# Designing a nanobody against Carnobacteriaceae thioredoxin

The target is thioredoxin from Carnobacteriaceae: MKKITKLLTIFSFFLILAACQQNHQVSQAIQEINIEQVDTLPENSIVLFGKASCSACQKAKPILETVLKQENKTMYYLNFDKYTDDKYADKVSDILSTYNFSSVPTVVKIAGNHTAKETLKPSDLKQENITEVFKTFIK

The starting nanobody, with both chains numbered sequentially rather than by an antibody scheme: QVQLVESGGGLVQPGRSLRLSCAASGYNFSNSEVAWYRQAPGKQRELVASIDNDGRTNYADSVKGRFTISRDNGKNTVYLQMNSLKPEDTAVYYCNVGIFNYWGQGTQVTVSS

Co-folded model of the target and the binder:
């Protein structure tokens, strides 16, 4: 009786570990970040600069997410709608200058010196071939 | 205290020209896309023209070839040159920094005989 109880306890422990591992893989194709985190991102990080209220962003983002899931890649997302208070004006301006863009949606691949090494501008993200363009970009 | 101030509107006859200005205080335009929008009575606000930090422009089809957007970063100002004005161009014109949702108070343009 006691030996069977120990075996059931060990078996239950394995199931708990497997469930925890599955949860870490499922939810991270697009990871929203705070504005203060942008300058801490490692080289080759992919960042979508967007606004949740922007119709072009709303059209592009699901397509980009599908490609990321297919390629098993992750992208960061900064939502500028959260940062419209005047206290953020200098920080937003610094981000635009640092990564050399002025409008959304914009996708950036970060260089080791915290600049943009590659960029997809809004015009690139409106094209009918956006899936192919983004697949090439994230490789 | 970020402020955008539009000026240069007025009443003009069809076929004439106006130049609108948008001056900013408390914010440096140089790295931002700036846009002109317009709103006619009873209509939704619509994009007219935009200019990015590299000087690339975009125009609504209804104004293409007649309107020119430009920027002077030294004066922290964006312009809209409006040529060959039509009665359909009658609206309040607004300057916008889209990243922030900053808007001016608008300037009235009326094209009427």
């Amino acid at each position: 009786m006691k030996k069977i109880t120990k075996l059931l306890t060990i078996f239950s422990f394995f199931l708990i570990l497997a469930a925890c591992q599955q949860n870490h893989q499922v939810s991270q194709a697009i990871q929203e970040i705070n504005i203060e985190q942008v300058d801490t991102l490692p080289e080759n990080s992919i960042v979508l600069f967007g606004k949740a209220s922007c119709s072009a962003c709303q059209k592009a983002k699901p397509i980009l997410e599908t490609v990321l899931k297919q390629e098993n890649k992750t992208m960061y997302y900064l939502n500028f709608d959260k940062y419209t208070d005047d206290k953020y004006a200098d920080k937003v301006s610094d981000i635009l200058s640092t990564y050399n863009f002025s409008s959304v949606p914009t996708v950036v691949k970060i260089a080791g010196n915290h600049t943009a090494k590659e960029t997809l501008k809004p015009s690139d993200l409106k094209q009918e071939n956006i899936t192919e363009v983004f697949k090439t970009f994230i490789k | 205290q970020v402020q955008l101030v539009e000026s240069g509107g007025g009443l003009v006859q069809p076929g004439r020209s106006l130049r609108l200005s948008c001056a900013a205080s408390g914010y440096n335009f140089s790295n931002s896309e700036v846009a002109w929008y317009r709103q006619a009575p009873g209509k939704q606000r619509e994009l007219v023209a935009s200019i990015d930090n590299d000087g690339r422009t975009n125009y609504a089809d209804s104004v293409k070839g007649r309107f020119t957007i430009s920027r002077d970063n030294g004066k922290n100002t964006v312009y809209l040159q409006m040529n060959s004005l039509k009665p359909e161009d009658t609206a309040v014109y607004y300057c916008n920094v889209g990243i922030f949702n900053y808007w001016g108070q608008g300037t009235q343009v009326t094209v009427s005989s």

Every structure and binding outcome here comes from computer prediction, not from measurement.

## Phe100Asp

What happens when Phe100, in the binder's CDR3 loop, becomes aspartate? The result is a predicted loss against the reference, meaning the best design so far, here the starting one. The phenylalanine rests against the target's Ala89 and Val92, whereas the variant cannot be placed on the target reliably. A short, charged side chain probably suits this nonpolar patch poorly.

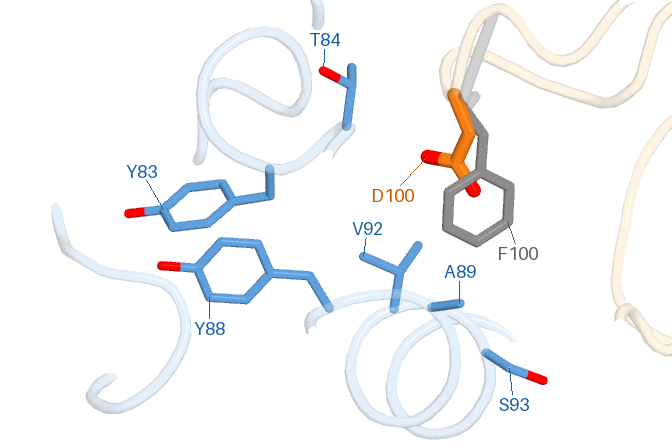
Phe100Asp overlaid on the earlier pose near target Ala89 and Val92, with the old side chain gray, the new one orange and target residues blue. The close-ups each come from a single predicted structure, whose polar contacts are dashed; the text counts only contacts that most of the models share.

## Ser32Ala

Does removing a hydroxyl from CDR1 matter? Ser32Ala brings a predicted gain and becomes the reference. Serine and alanine both only graze the target's Leu96 and Ser102, so the contacts do not explain the improvement.

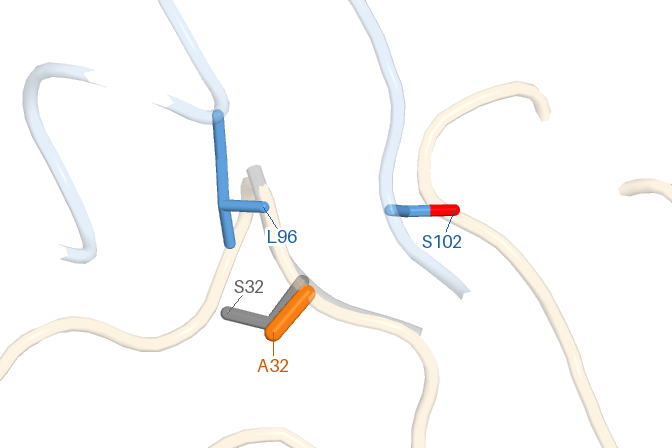
Ser32Ala with target Leu96 and Ser102.

## Arg56Lys

Can lysine stand in for arginine in CDR2? Arg56Lys gives a predicted loss and is dropped. The arginine lies near the target's Lys121, positive beside positive, while the lysine makes no lasting contact. Ending that apparently unfavorable encounter does not help, and the contacts leave the reason open.

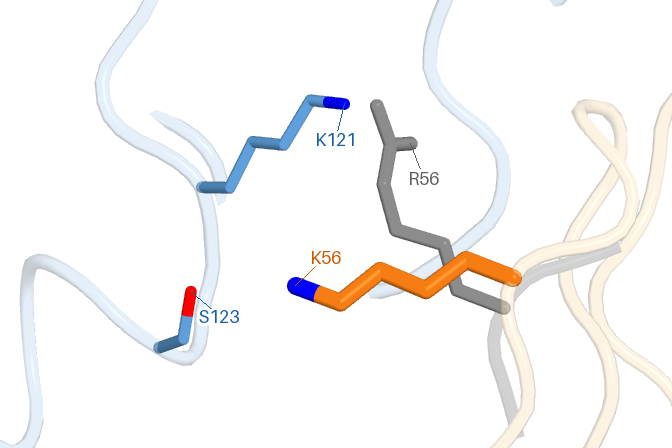
Arg56Lys with target Lys121 and Ser123.

## Asp54Tyr

How does an aromatic ring fare at CDR2 position 54? Asp54Tyr causes a large predicted loss. The aspartate forms a salt bridge with the target's Lys121 in the starting design, though it only brushes that residue in the reference. With tyrosine, no dependable binding pose emerges. Perhaps the negative charge helps near Lys121 even at a distance, or the ring is too bulky.

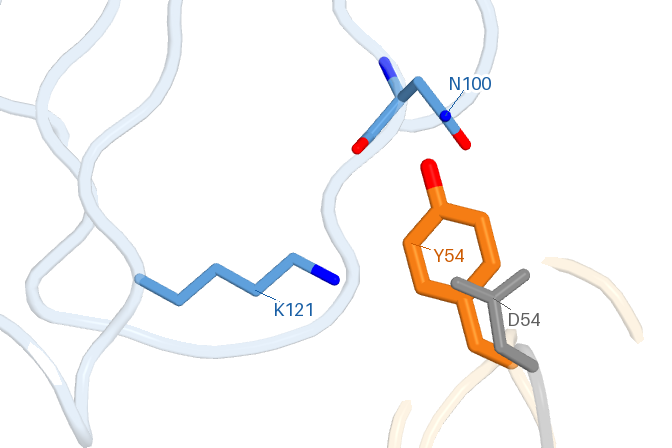
Asp54Tyr overlaid on the earlier pose, with target Asn100 and Lys121.

## Asn31Asp

What if an amide in CDR1 becomes an acid of nearly the same shape? A large predicted loss follows Asn31Asp. The asparagine lightly touches the target's Ser93, Leu96, Ser97, Phe101 and Ser102, while the variant's placement is uncertain. These neighbors are all uncharged, so they may offer little to repay a carboxylate for the water it sheds.

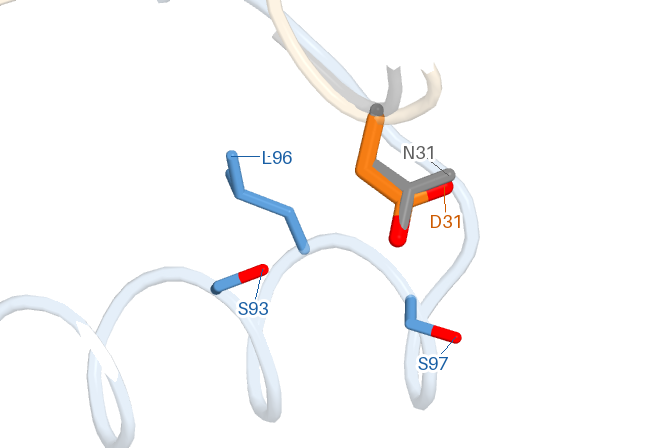
Asn31Asp overlaid on the earlier pose, with target Ser93, Leu96 and Ser97.

## Tyr27Thr

Can CDR1 trade a large ring for a small polar side chain? Tyr27Thr yields a predicted gain and is carried forward alongside Ala32. The tyrosine lies against the target's Ala89 and Ser93; the threonine keeps the Ala89 contact and hydrogen-bonds to the target's Asp90.

Elsewhere, binder Asn28 gains a backbone hydrogen bond to target Ser93, binder Ile99 meets target Phe101, and binder Phe100 reaches target Leu96. The smaller residue may let both loops settle more closely against this helix.

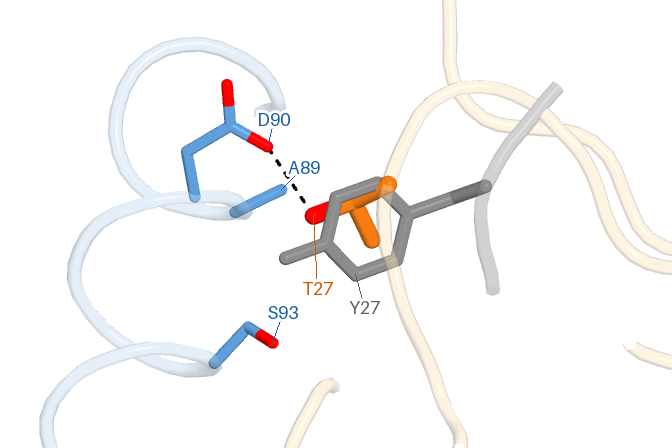
Tyr27Thr with target Ala89, Asp90 and Ser93.

## Glu33Thr

Is threonine suitable at CDR1 position 33? Glu33Thr produces a large predicted loss. The glutamate shares a backbone-to-backbone hydrogen bond with the target's Ser102 and lies along Ser102 and Ser103, but the variant finds no convincing pose. Threonine has the same backbone groups, which suggests that glutamate's side chain matters, possibly through its reach.

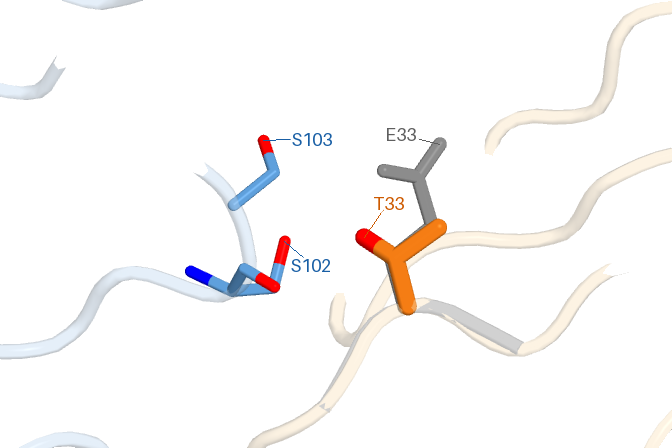
Glu33Thr overlaid on the earlier pose, with target Ser102 and Ser103.

## Arg56Tyr

What about an uncharged residue at CDR2 position 56? With Arg56Tyr, the predicted loss is large. Arginine again sits near the target's Lys121, and the tyrosine variant has no trustworthy placement. Since both keeping and removing the charge do worse, charge alone cannot account for the preference. Arginine might support the loop's shape, but the contacts do not show this.

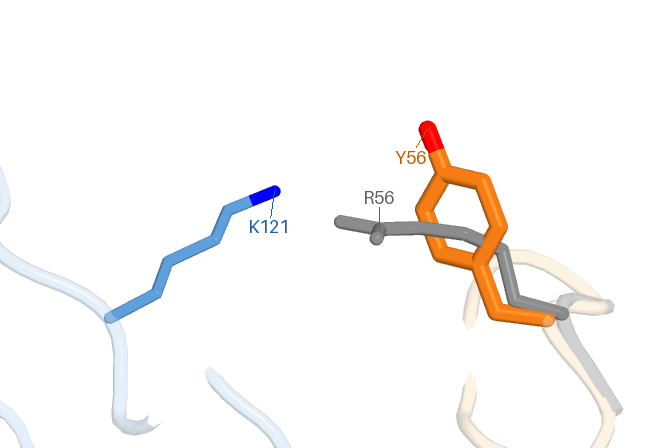
Arg56Tyr overlaid on the earlier pose, with target Lys121.

## Gly98Pro

What comes of replacing the most flexible residue with the most constrained in CDR3? Gly98Pro delivers a predicted gain and joins Thr27 and Ala32 in the reference. Both glycine and proline make a backbone hydrogen bond to the target's Lys51; proline, lacking an amide hydrogen, can still accept one through its carbonyl. Binder Ile99 actually loses its contact with target Phe101. The benefit may therefore come from stiffening the loop in a shape that fits.

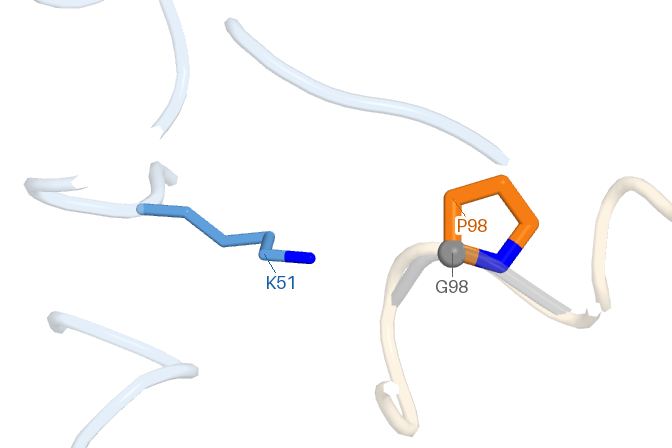
Gly98Pro with target Lys51.

## Phe100Trp

Does a bigger ring change anything at CDR3 position 100? Phe100Trp makes essentially no predicted difference, so phenylalanine stays. In the current reference it covers the target's Ala89, Val92 and Ser93. Tryptophan keeps these and adds Leu96, while binder Ile99 loses touch with target Val104. The added and lost packing may cancel out.

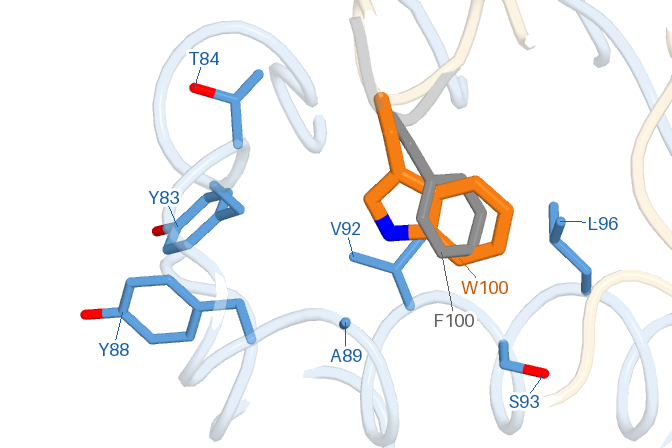
Phe100Trp with target Ala89, Val92, Ser93 and Leu96.

## Ile99Val

How much does one carbon count in CDR3? Ile99Val leaves predicted binding about level and is not adopted. Isoleucine nestles among the target's Phe80, Leu96, Ser103 and Val104. Valine retains all but Val104, and binder Asn101 also slips away from target Thr84. Either branched, nonpolar side chain seems to satisfy this largely hydrophobic site.

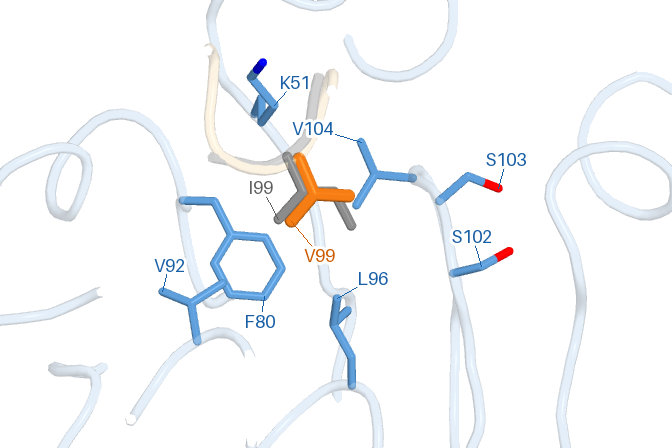
Ile99Val with target Phe80, Leu96, Ser103 and Val104.

## Asn101Ser

And a smaller polar residue at CDR3 position 101? Asn101Ser is neither a predicted gain nor a loss, and the reference stands. Asparagine leans on the target's Thr84, whereas serine hydrogen-bonds to the target's Lys51. One interaction replaces another, apparently of similar worth.

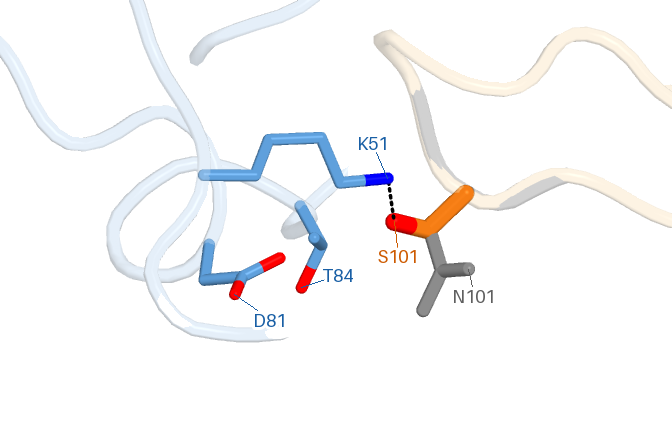
Asn101Ser with target Lys51 and Thr84.

## Asn31Asp with Thr27 and Pro98

How does Asn31Asp behave now that the reference carries Thr27 and Pro98? It again brings a large predicted loss. The CDR1 asparagine now sits against the target's Leu96 and Ser97. With aspartate the nanobody adopts a different pose, in which this residue makes a backbone hydrogen bond to the target's Ser103. That bond belongs to a less favored arrangement, and both trials suggest that the original site accommodates the negative charge badly.

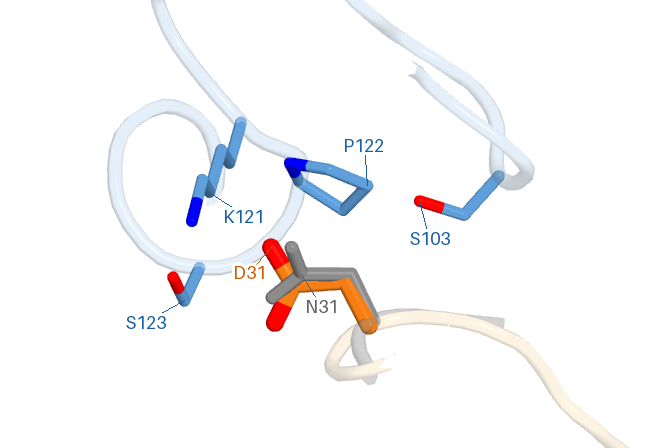
Asn31Asp with the old binder overlaid on the new pose, near target Ser103, Lys121, Pro122 and Ser123.

## Glu33Asp

What if CDR1 position 33 keeps its charge on a shorter side chain? Glu33Asp leads to a large predicted loss. Aspartate preserves the backbone pairing and packing with the target's Ser102, and even adds a hydrogen bond to it. However, it no longer packs against the target's Ser103, and binder Asn101 loses target Thr84. Threonine and aspartate are both shorter than glutamate, so length plausibly matters here, and charge alone is not enough.

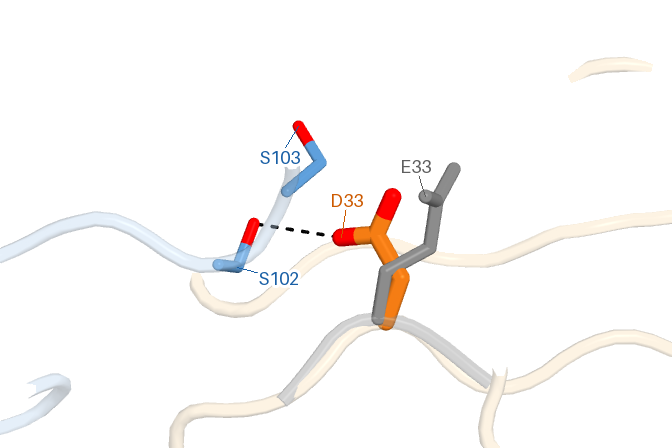
Glu33Asp with target Ser102 and Ser103.

## Gly26Leu

What does adding a side chain at the start of CDR1 do? Gly26Leu ends in a predicted loss and is set aside. Glycine skims the target's Asp90, while leucine makes no persistent contact. Binder Gln1 comes to rest on target Asp86, but binder Thr27 loses its hydrogen bond to Asp90. Glycine may permit a backbone shape that positions its neighbor for that bond.

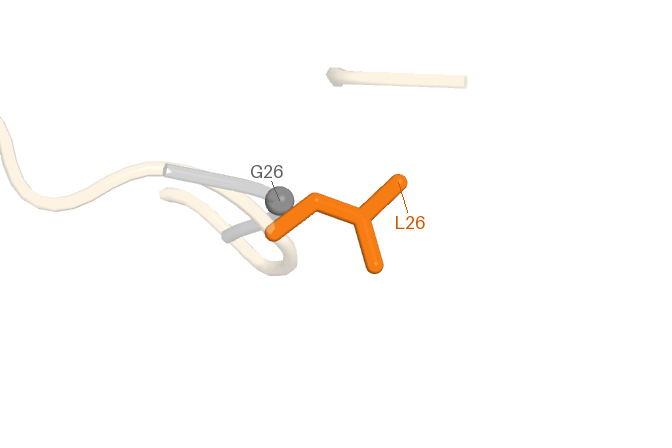
Gly26Leu, with no target residue close enough to be drawn.

## Phe100Ile

Must CDR3 position 100 be aromatic? Phe100Ile gives no appreciable predicted change, and the reference keeps phenylalanine. Of the ring's contacts with the target's Ala89, Val92 and Ser93, isoleucine retains only Val92, and binder Asn101 parts from target Thr84. With tryptophan also tolerated and aspartate disfavored, hydrophobic character appears more important than a particular shape.

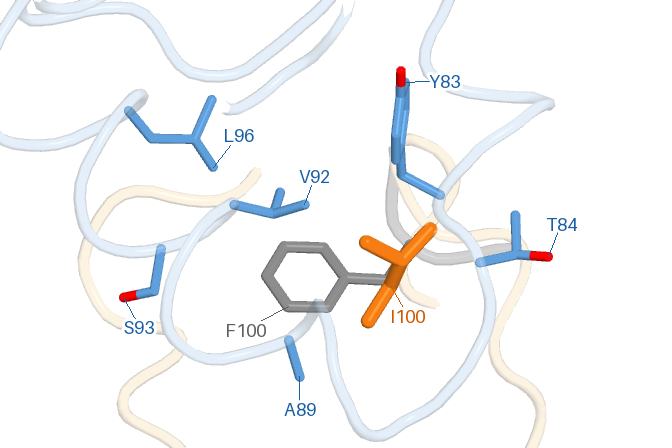
Phe100Ile with target Ala89, Val92 and Ser93.

## Tyr102Arg

What does a positive charge do at the end of CDR3? Tyr102Arg earns a predicted gain and becomes the reference. Tyrosine hydrogen-bonds to the target's Asp86. Arginine forms a salt bridge with that residue and also hydrogen-bonds to the backbone of the target's Thr84. Its long side chain and guanidinium group probably suit this acidic edge by supplying both an opposite charge and several hydrogen-bond donors.

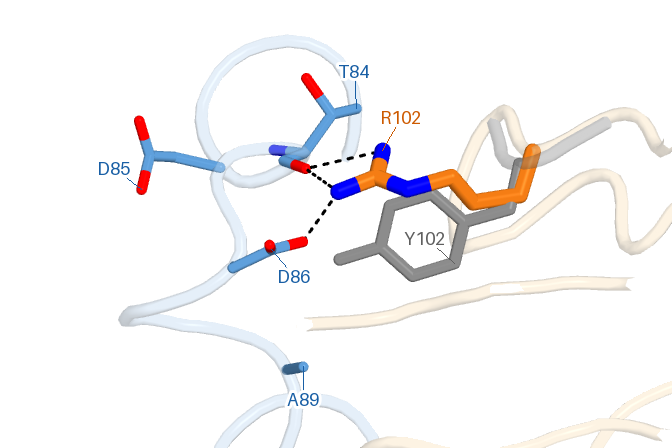
Tyr102Arg with target Thr84, Asp85, Asp86 and Ala89.

## What this target wants from a binder

The best design combines Tyr27Thr, Ser32Ala, Gly98Pro and Tyr102Arg, for a large predicted gain over the start and a confidently modelled interface.

Its sequence is: QVQLVESGGGLVQPGRSLRLSCAASGTNFSNAEVAWYRQAPGKQRELVASIDNDGRTNYADSVKGRFTISRDNGKNTVYLQMNSLKPEDTAVYYCNVPIFNRWGQGTQVTVSS

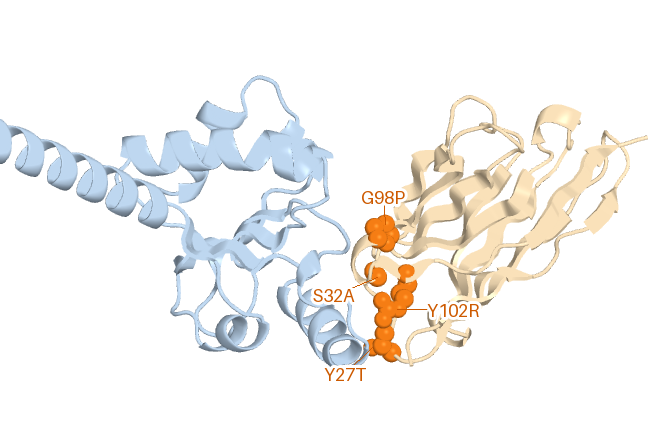
The final complex, with the target pale blue, the binder pale orange and side chains that differ from the start shown as orange spheres.

The predictions favor nonpolar side chains at binder positions 99 and 100, covering the target's Phe80, Ala89, Val92 and Leu96. Isoleucine or valine serves at 99, and phenylalanine, tryptophan or isoleucine at 100. Beside them, proline is preferred to glycine at 98, keeping the backbone bond to target Lys51, while 101 accepts asparagine or serine.

Around this core, the predictions favor partners for the target's acids: threonine at binder position 27 for Asp90 and arginine at 102 for Asp86, which binder framework residue Val2 also contacts. In CDR1, Asn28 bonds to target Ser93, neutral Asn31 rests on target Leu96 and Ser97, and the long Glu33 runs along target Ser102 and Ser103. In CDR2, Asn53 contacts target Asn100 and Ser102. The binder's Gly26, Ala32, Asp54 and Arg56 are also preferred over the alternatives tried, although their direct contacts say little about why.

The modelled outcomes argue against aspartate at binder positions 31 and 100, shorter side chains at 33, leucine at 26, tyrosine at 54, and lysine or tyrosine at 56. They also caution against judging an edit by a single new contact, since what its neighbors gain or lose may matter as much.